An antibody at this site on dihydroneopterin aldolase, a folate biosynthesis enzyme here from Burkholderiales, has to accommodate a mixed surface. Helical turns set charged and amide side chains among alanines, valine and leucine, beside proline-bearing strands and loops, so covering nonpolar patches risks burying polar groups without partners. All structures here are models, and every outcome is a prediction drawn from them rather than a measurement.

The target sequence was: MLPAFRFQPPATPADKGTRSSQVLGLQRPAKPDLLLIRKLALPARIGVYDWEQEAPQPIVLDLCFEPPASPASVTDRLEDTVDYAQVVARLREIALAEPKQLVEAMAHRMAEVLMEEFDARWVSLELVKTAPIPGSEVGIRIERQR

The starting Fv, heavy chain (HC) then light chain (LC), was: VH: EVQLVESGGGLIQPGGSLRLSCAASGFTFSRYEMSWVRQAPGKGLEWVSVIFVGGSTFYADSVKGRFTISRDNSKNTLYLQMSSLRAEDTAVYYCARTSGFAMGYWGQGTMVTVSS VL: DIQMTQSPFTLSASVGDRVTITCRASQSIFRSLNWYQQKPGKAPKLLIYASNKLYSGVPSRFSGSESGTDFTLTISSLQPEDFATYYCQQYYDIPLTFGQGTKVEIK

Backbone model:
Amino acid sequence: MLPAFRFQPPATPADKGTRSSQVLGLQRPAKPDLLLIRKLALPARIGVYDWEQEAPQPIVLDLCFEPPASPASVTDRLEDTVDYAQVVARLREIALAEPKQLVEAMAHRMAEVLMEEFDARWVSLELVKTAPIPGSEVGIRIERQR
Amino acid sequence: EVQLVESGGGLIQPGGSLRLSCAASGFTFSRYEMSWVRQAPGKGLEWVSVIFVGGSTFYADSVKGRFTISRDNSKNTLYLQMSSLRAEDTAVYYCARTSGFAMGYWGQGTMVTVSS
Amino acid sequence: DIQMTQSPFTLSASVGDRVTITCRASQSIFRSLNWYQQKPGKAPKLLIYASNKLYSGVPSRFSGSESGTDFTLTISSLQPEDFATYYCQQYYDIPLTFGQGTKVEIK
Repeated sequence: MLPAFRFQPPATPADKGTRSSQVLGLQRPAKPDLLLIRKLALPARIGVYDWEQEAPQPIVLDLCFEPPASPASVTDRLEDTVDYAQVVARLREIALAEPKQLVEAMAHRMAEVLMEEFDARWVSLELVKTAPIPGSEVGIRIERQR
Repeated sequence: EVQLVESGGGLIQPGGSLRLSCAASGFTFSRYEMSWVRQAPGKGLEWVSVIFVGGSTFYADSVKGRFTISRDNSKNTLYLQMSSLRAEDTAVYYCARTSGFAMGYWGQGTMVTVSS
Repeated sequence: DIQMTQSPFTLSASVGDRVTITCRASQSIFRSLNWYQQKPGKAPKLLIYASNKLYSGVPSRFSGSESGTDFTLTISSLQPEDFATYYCQQYYDIPLTFGQGTKVEIK
């Protein structure tokens, strides 16, 4: 339930029917900007069987996260924002170099990296195996917050 | 401007060792995966090795156990330590910045010749 | 390993021709396919990434497409500077692998 985690109910003071912004001078807090990476297909070494981890399987990630507060929208400079290409590079490395048996373990590790290395304040990540064990499709959606 | 400059190539006898370097500039080196790609004279491109931003390394089967990729982020330099060199390793060696999609930036290459 | 089979090996063409180069992957790689151009004595240059996306600074006469495991590089109207060798490369799985190359020569 992504909007619930991001939505900060702004408080307006008990208002005596005034329509003036001066009643409090406050606006609702702006919802934080989110970085989106959708339909990211990666090869992943995942699964409980030996052959699953020696040959990678395709996974599909859908993720969004709240990057750290940044002036990038004002300065238009790369160093002022999260570079999505660097995020993808780390996720690809995790998928290939850090084998896991369970989808939730890999998703958890990916969320940790987003929070620790990219300073994400909030993460929503869905990981689905696009080459499921016959007769099934397996996935997980996680949400993490600092 | 992104620049990659390879060095350390030369003539070496079979069984010998050689270390290639790639000096990087114009970007935050530590935030990108890096690869070595080689091309034997008159032949196609062959991927050799990659080092990821987290330090994980992978190698082509043809060089596994003989070559070691490494990086020094404080010097903005990528390395390829080559050992037990064979005639088949004769090639131009390129370093490339690999960003998870593509090799968008390449050096000019350095020639390694393995011959008696 | 994922094998990339490229065809034709050599192609003769004239300025203004439409040129089509194909590359077949030995398994599904989804859209994880790049195209490179290489001129003699020079490093390769990236043209297309993610099967059909033009890299920065690449002329719009270059395009990429895919159908299943078959990938196509098209040059809509060949220019003098386009005579070169072209490589496909998959980046879905390690080891990264290239096609054998297609040399585009002047007719």

Numbering is sequential along each chain, and residues labelled HC or LC belong to the antibody.

The first round made three HC replacements: R to S at position 31, F to N at position 52 and F to Y at position 101. HC R31 had hydrogen-bonded to target Q86, HC F52 had rested against target E93, and HC F101 had grazed target V88. The variant ranked far lower than the start. It had no reliable binding mode, so lost contact at positions 31 and 52 was only a possible cause.

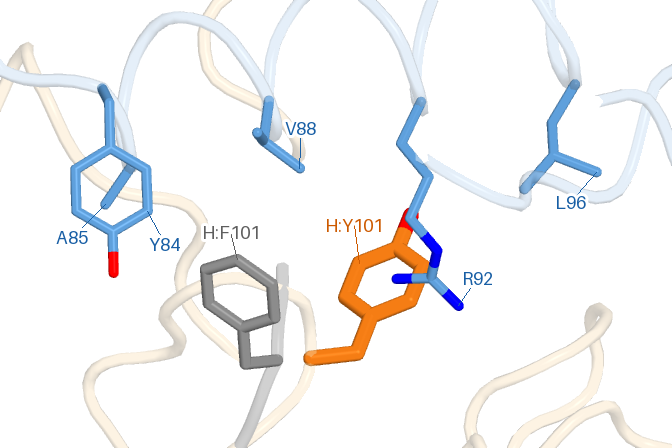
HC F to Y at position 101, superposed on the earlier pose near target V88 and R92, with the old side chain gray, the new one orange and target residues blue. In every panel, a dashed line is a polar contact in that particular model; the text goes by what most predictions agree on, which may be fewer bonds.

Round two changed HC F to Y at position 52, F to P at position 58 and G to D at position 100. The old residues had lain against target E93, against L96 and A97, and lightly against R92, respectively. Predicted binding was much weaker, with no trustworthy pose. Proline may have distorted the backbone, or aspartate crowded a tight space, but the effects could not be separated.

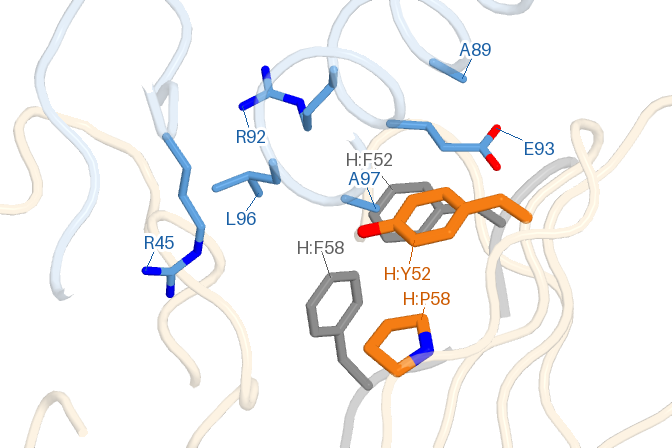
HC F to Y at position 52 and F to P at position 58, near target E93, L96 and A97.

Next came HC R to D at position 31, HC F to H at position 52 and LC F to I at position 30, whose original side chains met target Q86, E93 and P58 in turn. This combination scored far below the start and could not be placed with confidence. Reversing the charge at HC 31 was one plausible liability among the three.

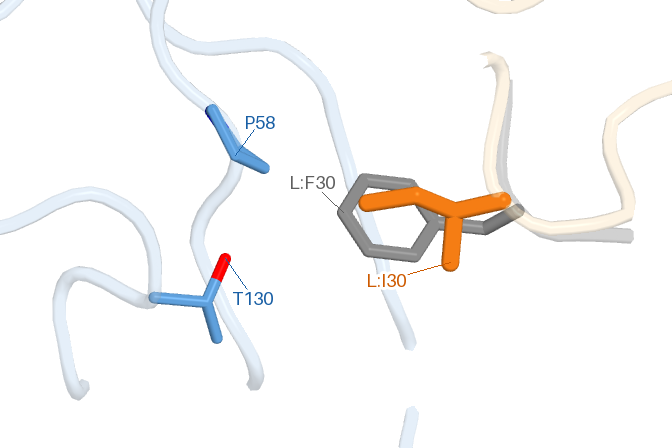
LC F to I at position 30, overlaid on the earlier pose beside target P58 and T130.

Round four tested LC S to L at position 32, where serine had made no consistent contact. The modelled interface improved, and this became the working design. The leucine only brushed target R92, but LC Y91 now packed against that arginine, suggesting that the added nonpolar bulk helped seat a neighbor.

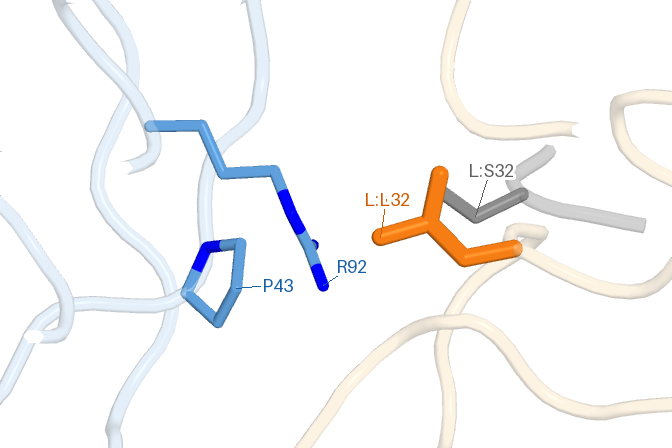
LC S to L at position 32, with target P43 and R92.

Round five combined HC G to K at position 54, HC F to L at position 58 and LC D to G at position 93. The glycine backbone had hydrogen-bonded to target E93, the phenylalanine had covered target A97, and the aspartate had formed a salt bridge with target R45 while touching P56. The result ranked far below the working design, without a dependable pose. Glycine could not keep that salt bridge, and lysine may have strained a turn suited to glycine.

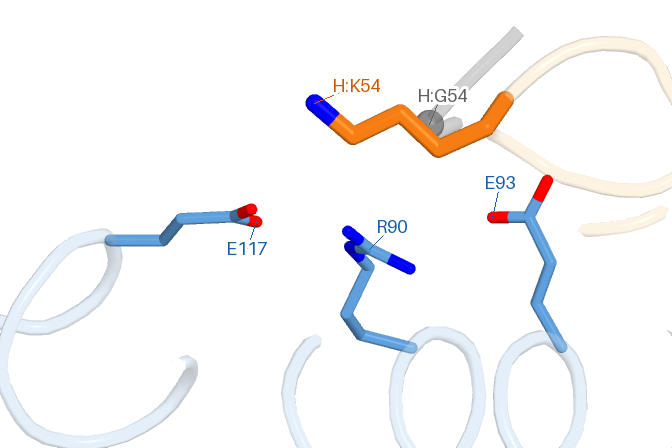
HC G to K at position 54, near target R90, E93 and E117.

In round six the replacements were HC G to R at position 54, HC F to Y at position 101 and LC Y to G at position 91. Besides the HC G54 bond to target E93, these sites had supplied HC F101 packing on target V88 and R92, and LC Y91 packing and backbone bonding to R92. Predicted binding fell steeply, and the model found no convincing arrangement. Removing the tyrosine ring may have left R92 poorly supported.

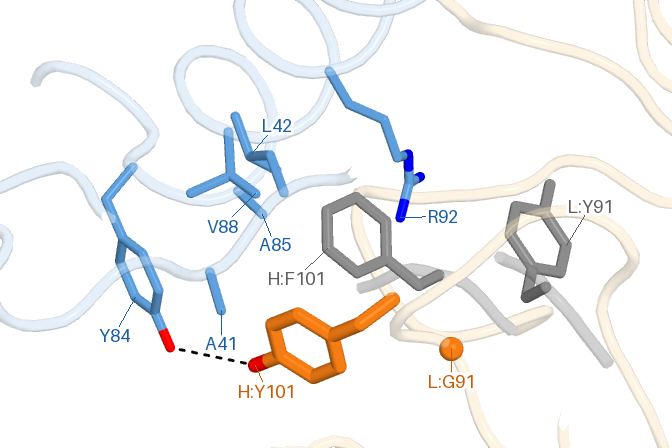
HC F to Y at position 101 and LC Y to G at position 91, around target V88 and R92.

LC K to N at position 53, in round seven, altered a residue with no regular target contact. The ranking hardly moved, and lysine was kept. Asparagine made no steady contact either, as expected for a position outside the interface.

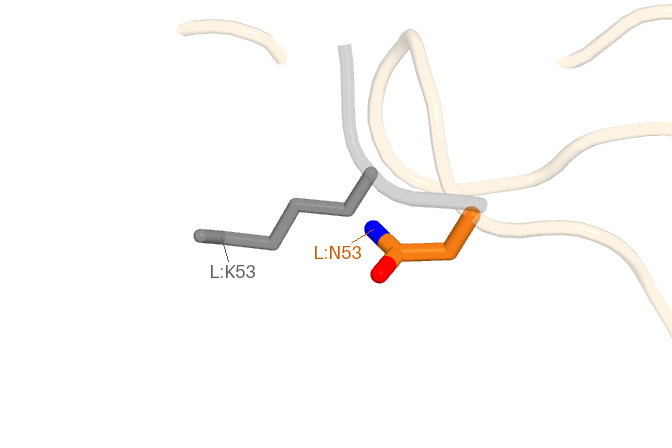
LC K to N at position 53, with no target residue close enough to draw.

Round eight brought HC S to K at position 56, HC A to G at position 102 and LC F to L at position 30. The serine had hydrogen-bonded to target E93, the alanine had lacked a steady partner, and the phenylalanine had leaned on target P58. The variant scored above the working design and replaced it.

HC K56 now lay along target A97 and bonded to its backbone, while LC L30 reached target A41 as well as P58. HC F52 gained target A97, HC F101 gained A85, and a backbone bond to E93 shifted from HC G55 to HC V53. Broader nonpolar coverage probably helped, though no single replacement could be credited.

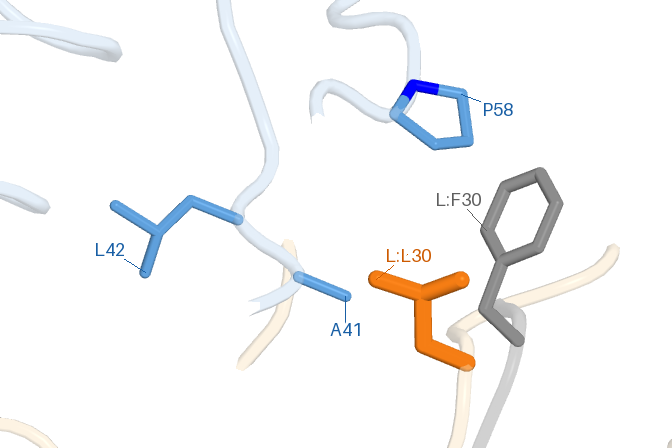
LC F to L at position 30, beside target A41, L42 and P58.

Round nine exchanged LC R to S at position 31, a site without lasting target contact. Predicted binding was essentially unchanged, and the replacement was not adopted. Serine likewise stayed clear of the target.

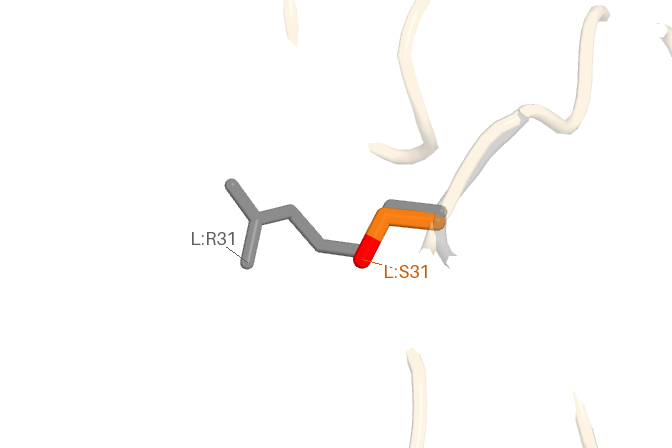
LC R to S at position 31, with no target residue within drawing range.

The tenth round introduced HC G to S at position 100, LC Y to H at position 91 and LC D to N at position 93. HC G100 had skimmed target A85, V88, A89 and R92, LC Y91 had held R92, and LC D93 had paired with target R45. The modelled interface deteriorated. Serine gained a bond to the target A89 backbone, but histidine kept only the backbone bond to R92, and asparagine reduced the salt bridge to a hydrogen bond. The HC K56 bond to target A97 and HC F101 packing on A85 also disappeared, and these losses apparently outweighed the gain.

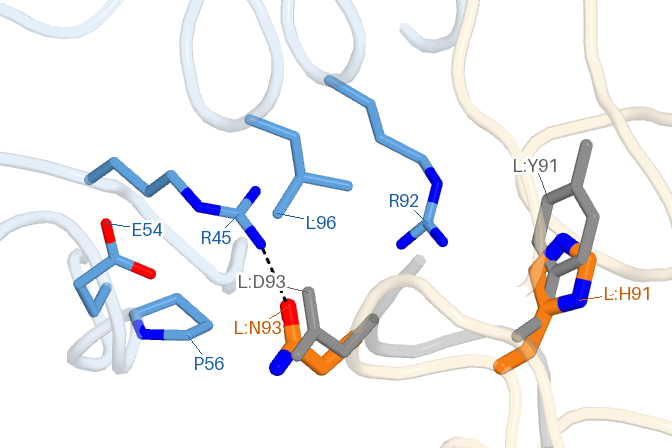
LC D to N at position 93 and Y to H at position 91, with target R45, P56 and R92.

Round eleven took HC F to I at position 52, HC V to E at position 53 and LC Y to G at position 91. These residues had engaged target E93 and A97, R90 and E93, and R92, respectively. The variant ranked much lower, and its pose was uncertain. Glutamate near target E93 and E117 could have been repelled, and the ring beside R92 was again absent.

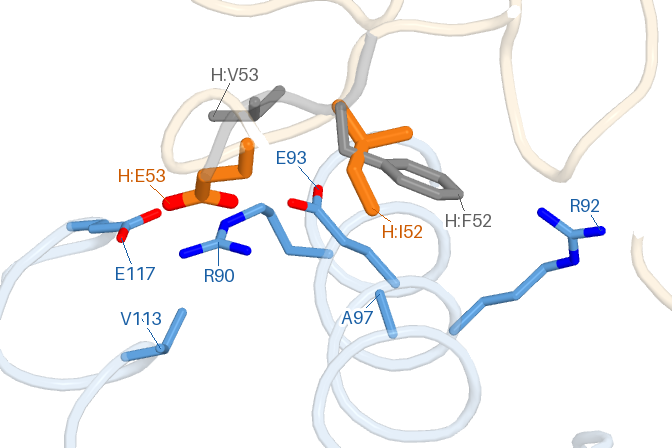
HC V to E at position 53 and F to I at position 52, superposed on the earlier pose near target R90, E93 and E117.

Round twelve tried HC K to N at position 56, HC F to M at position 101 and LC Y to M at position 92. The lysine had bonded to target A97, the phenylalanine had packed against A85, and the tyrosine had spanned P43 and P56, bonding to the P56 backbone. Together they were expected to reduce affinity. Asparagine bonded to target E93 instead, HC M101 scarcely reached A85, and LC M92 retained only P43. Although HC R31 gained packing on target Q86, HC F52 lost A97 and LC L30 lost A41, so thinner packing overall was a likely cause.

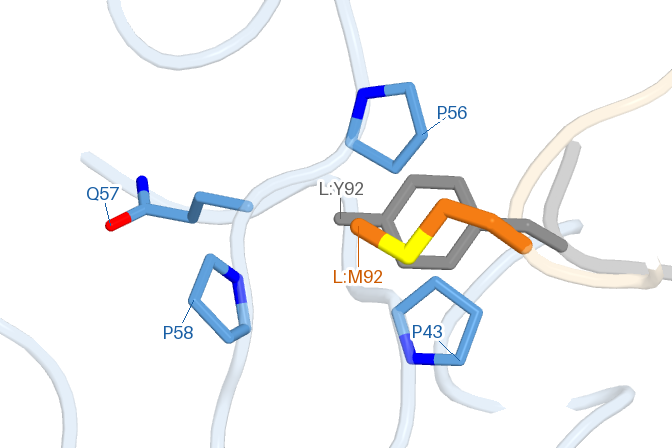
LC Y to M at position 92, alongside target P43, P56, Q57 and P58.

In round thirteen, HC Y to R at position 32 replaced a residue that packed against and hydrogen-bonded to target Q86. It scored about level with the working design, and tyrosine stayed. Arginine kept the packing and traded the hydrogen bond for a salt bridge to target D83, seemingly an even exchange.

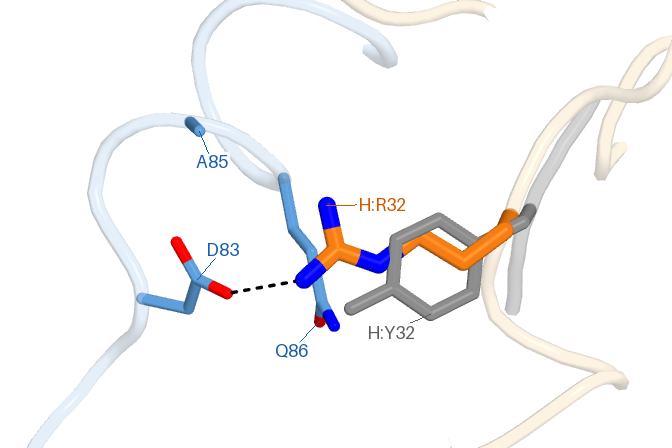
HC Y to R at position 32, near target D83, A85 and Q86.

Round fourteen joined HC T to G at position 98, LC R to S at position 31 and LC L to F at position 96. Only the leucine had touched the target, marginally at R92. Predicted binding was stronger, and all three were carried forward.

LC F96 and LC I94 now both packed against target L96, and HC R31 packed against Q86, although HC K56 lost its bond to target A97. Covering the target leucine was an attractive explanation, since the serine had been neutral alone, but HC G98 might have contributed through loop shape.

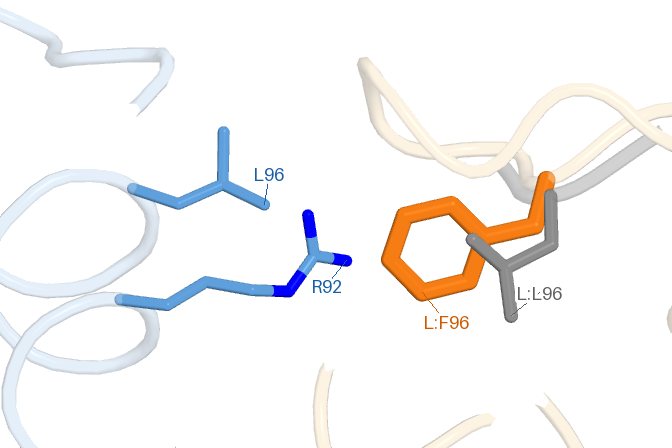
LC L to F at position 96, with target R92 and L96.

Round fifteen substituted HC R to T at position 31, LC Y to M at position 92 and LC D to I at position 93. The originals had bonded to target Q86, the P56 backbone and R45, respectively. The modelled interface deteriorated sharply. All three polar links vanished, as did the packing of LC I94 and F96 on target L96, suggesting that the remaining nonpolar contacts with target P43 and P56 could not compensate.

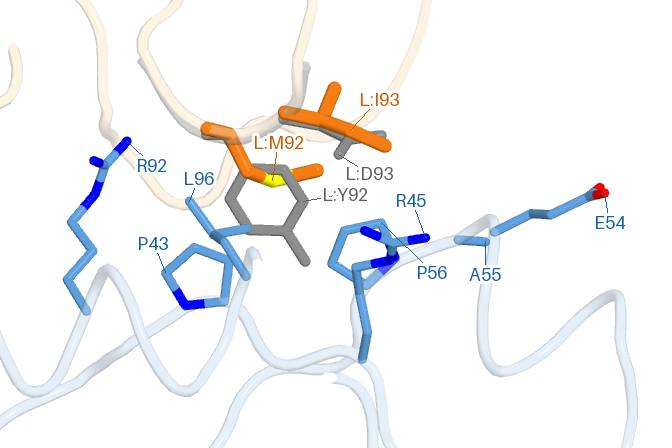
LC Y to M at position 92 and D to I at position 93, near target P43, R45 and P56.

Round sixteen examined HC F to Y at position 52, HC F to N at position 101 and LC Y to W at position 91. The old rings had contacted target E93 and A97, V88, and R92, in that order. The variant ranked about the same and was not retained. Both new aromatics preserved their predecessors' contacts, whereas asparagine lost the target. HC F101 may therefore have been dispensable, unless the other replacements offset its loss.

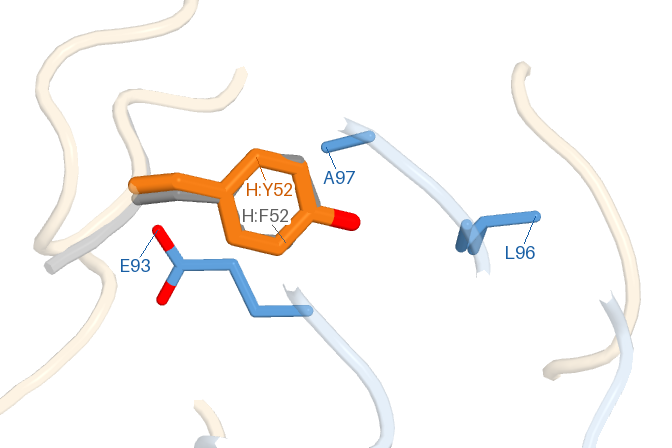
HC F to Y at position 52, beside target E93, L96 and A97.

The best design was the one from round fourteen, which ranked far higher than the start and had a confidently modelled interface. It carried HC K56, G98 and G102 with LC L30, S31, L32 and F96.

Its sequence was: VH: EVQLVESGGGLIQPGGSLRLSCAASGFTFSRYEMSWVRQAPGKGLEWVSVIFVGGKTFYADSVKGRFTISRDNSKNTLYLQMSSLRAEDTAVYYCARGSGFGMGYWGQGTMVTVSS VL: DIQMTQSPFTLSASVGDRVTITCRASQSILSLLNWYQQKPGKAPKLLIYASNKLYSGVPSRFSGSESGTDFTLTISSLQPEDFATYYCQQYYDIPFTFGQGTKVEIK

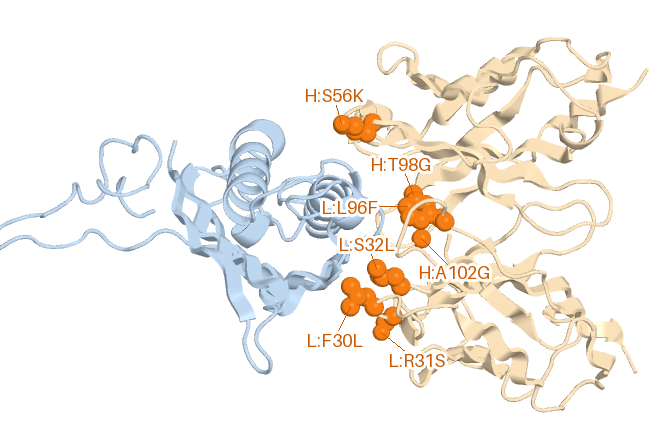
The final complex, with the target pale blue, the binder pale orange and side chains differing from the start as orange spheres.

Overall, the predictions favored nonpolar coverage around preserved polar anchors. Target L42, P43 and P58 were covered by leucines at LC 30 and 32, target L96 by LC I94 and F96, and target A97 by HC F52, K56 and F58. Large aromatics suited HC 52 beside target E93 and LC 91 beside target R92. The favored anchors were HC R31 and Y32 at target Q86, the HC V53 and G54 backbone at E93, the HC G100 and LC Y91 backbones at R92, LC Y92 at P56, and LC D93 at R45.

The predictions disfavored combinations that shrank the rings at HC 52 or LC 91, removed LC Y92 or the LC D93 charge, shortened HC R31, or put side chains on HC G54 or G100. Because those replacements were tested in groups, they are patterns to avoid rather than established individual effects.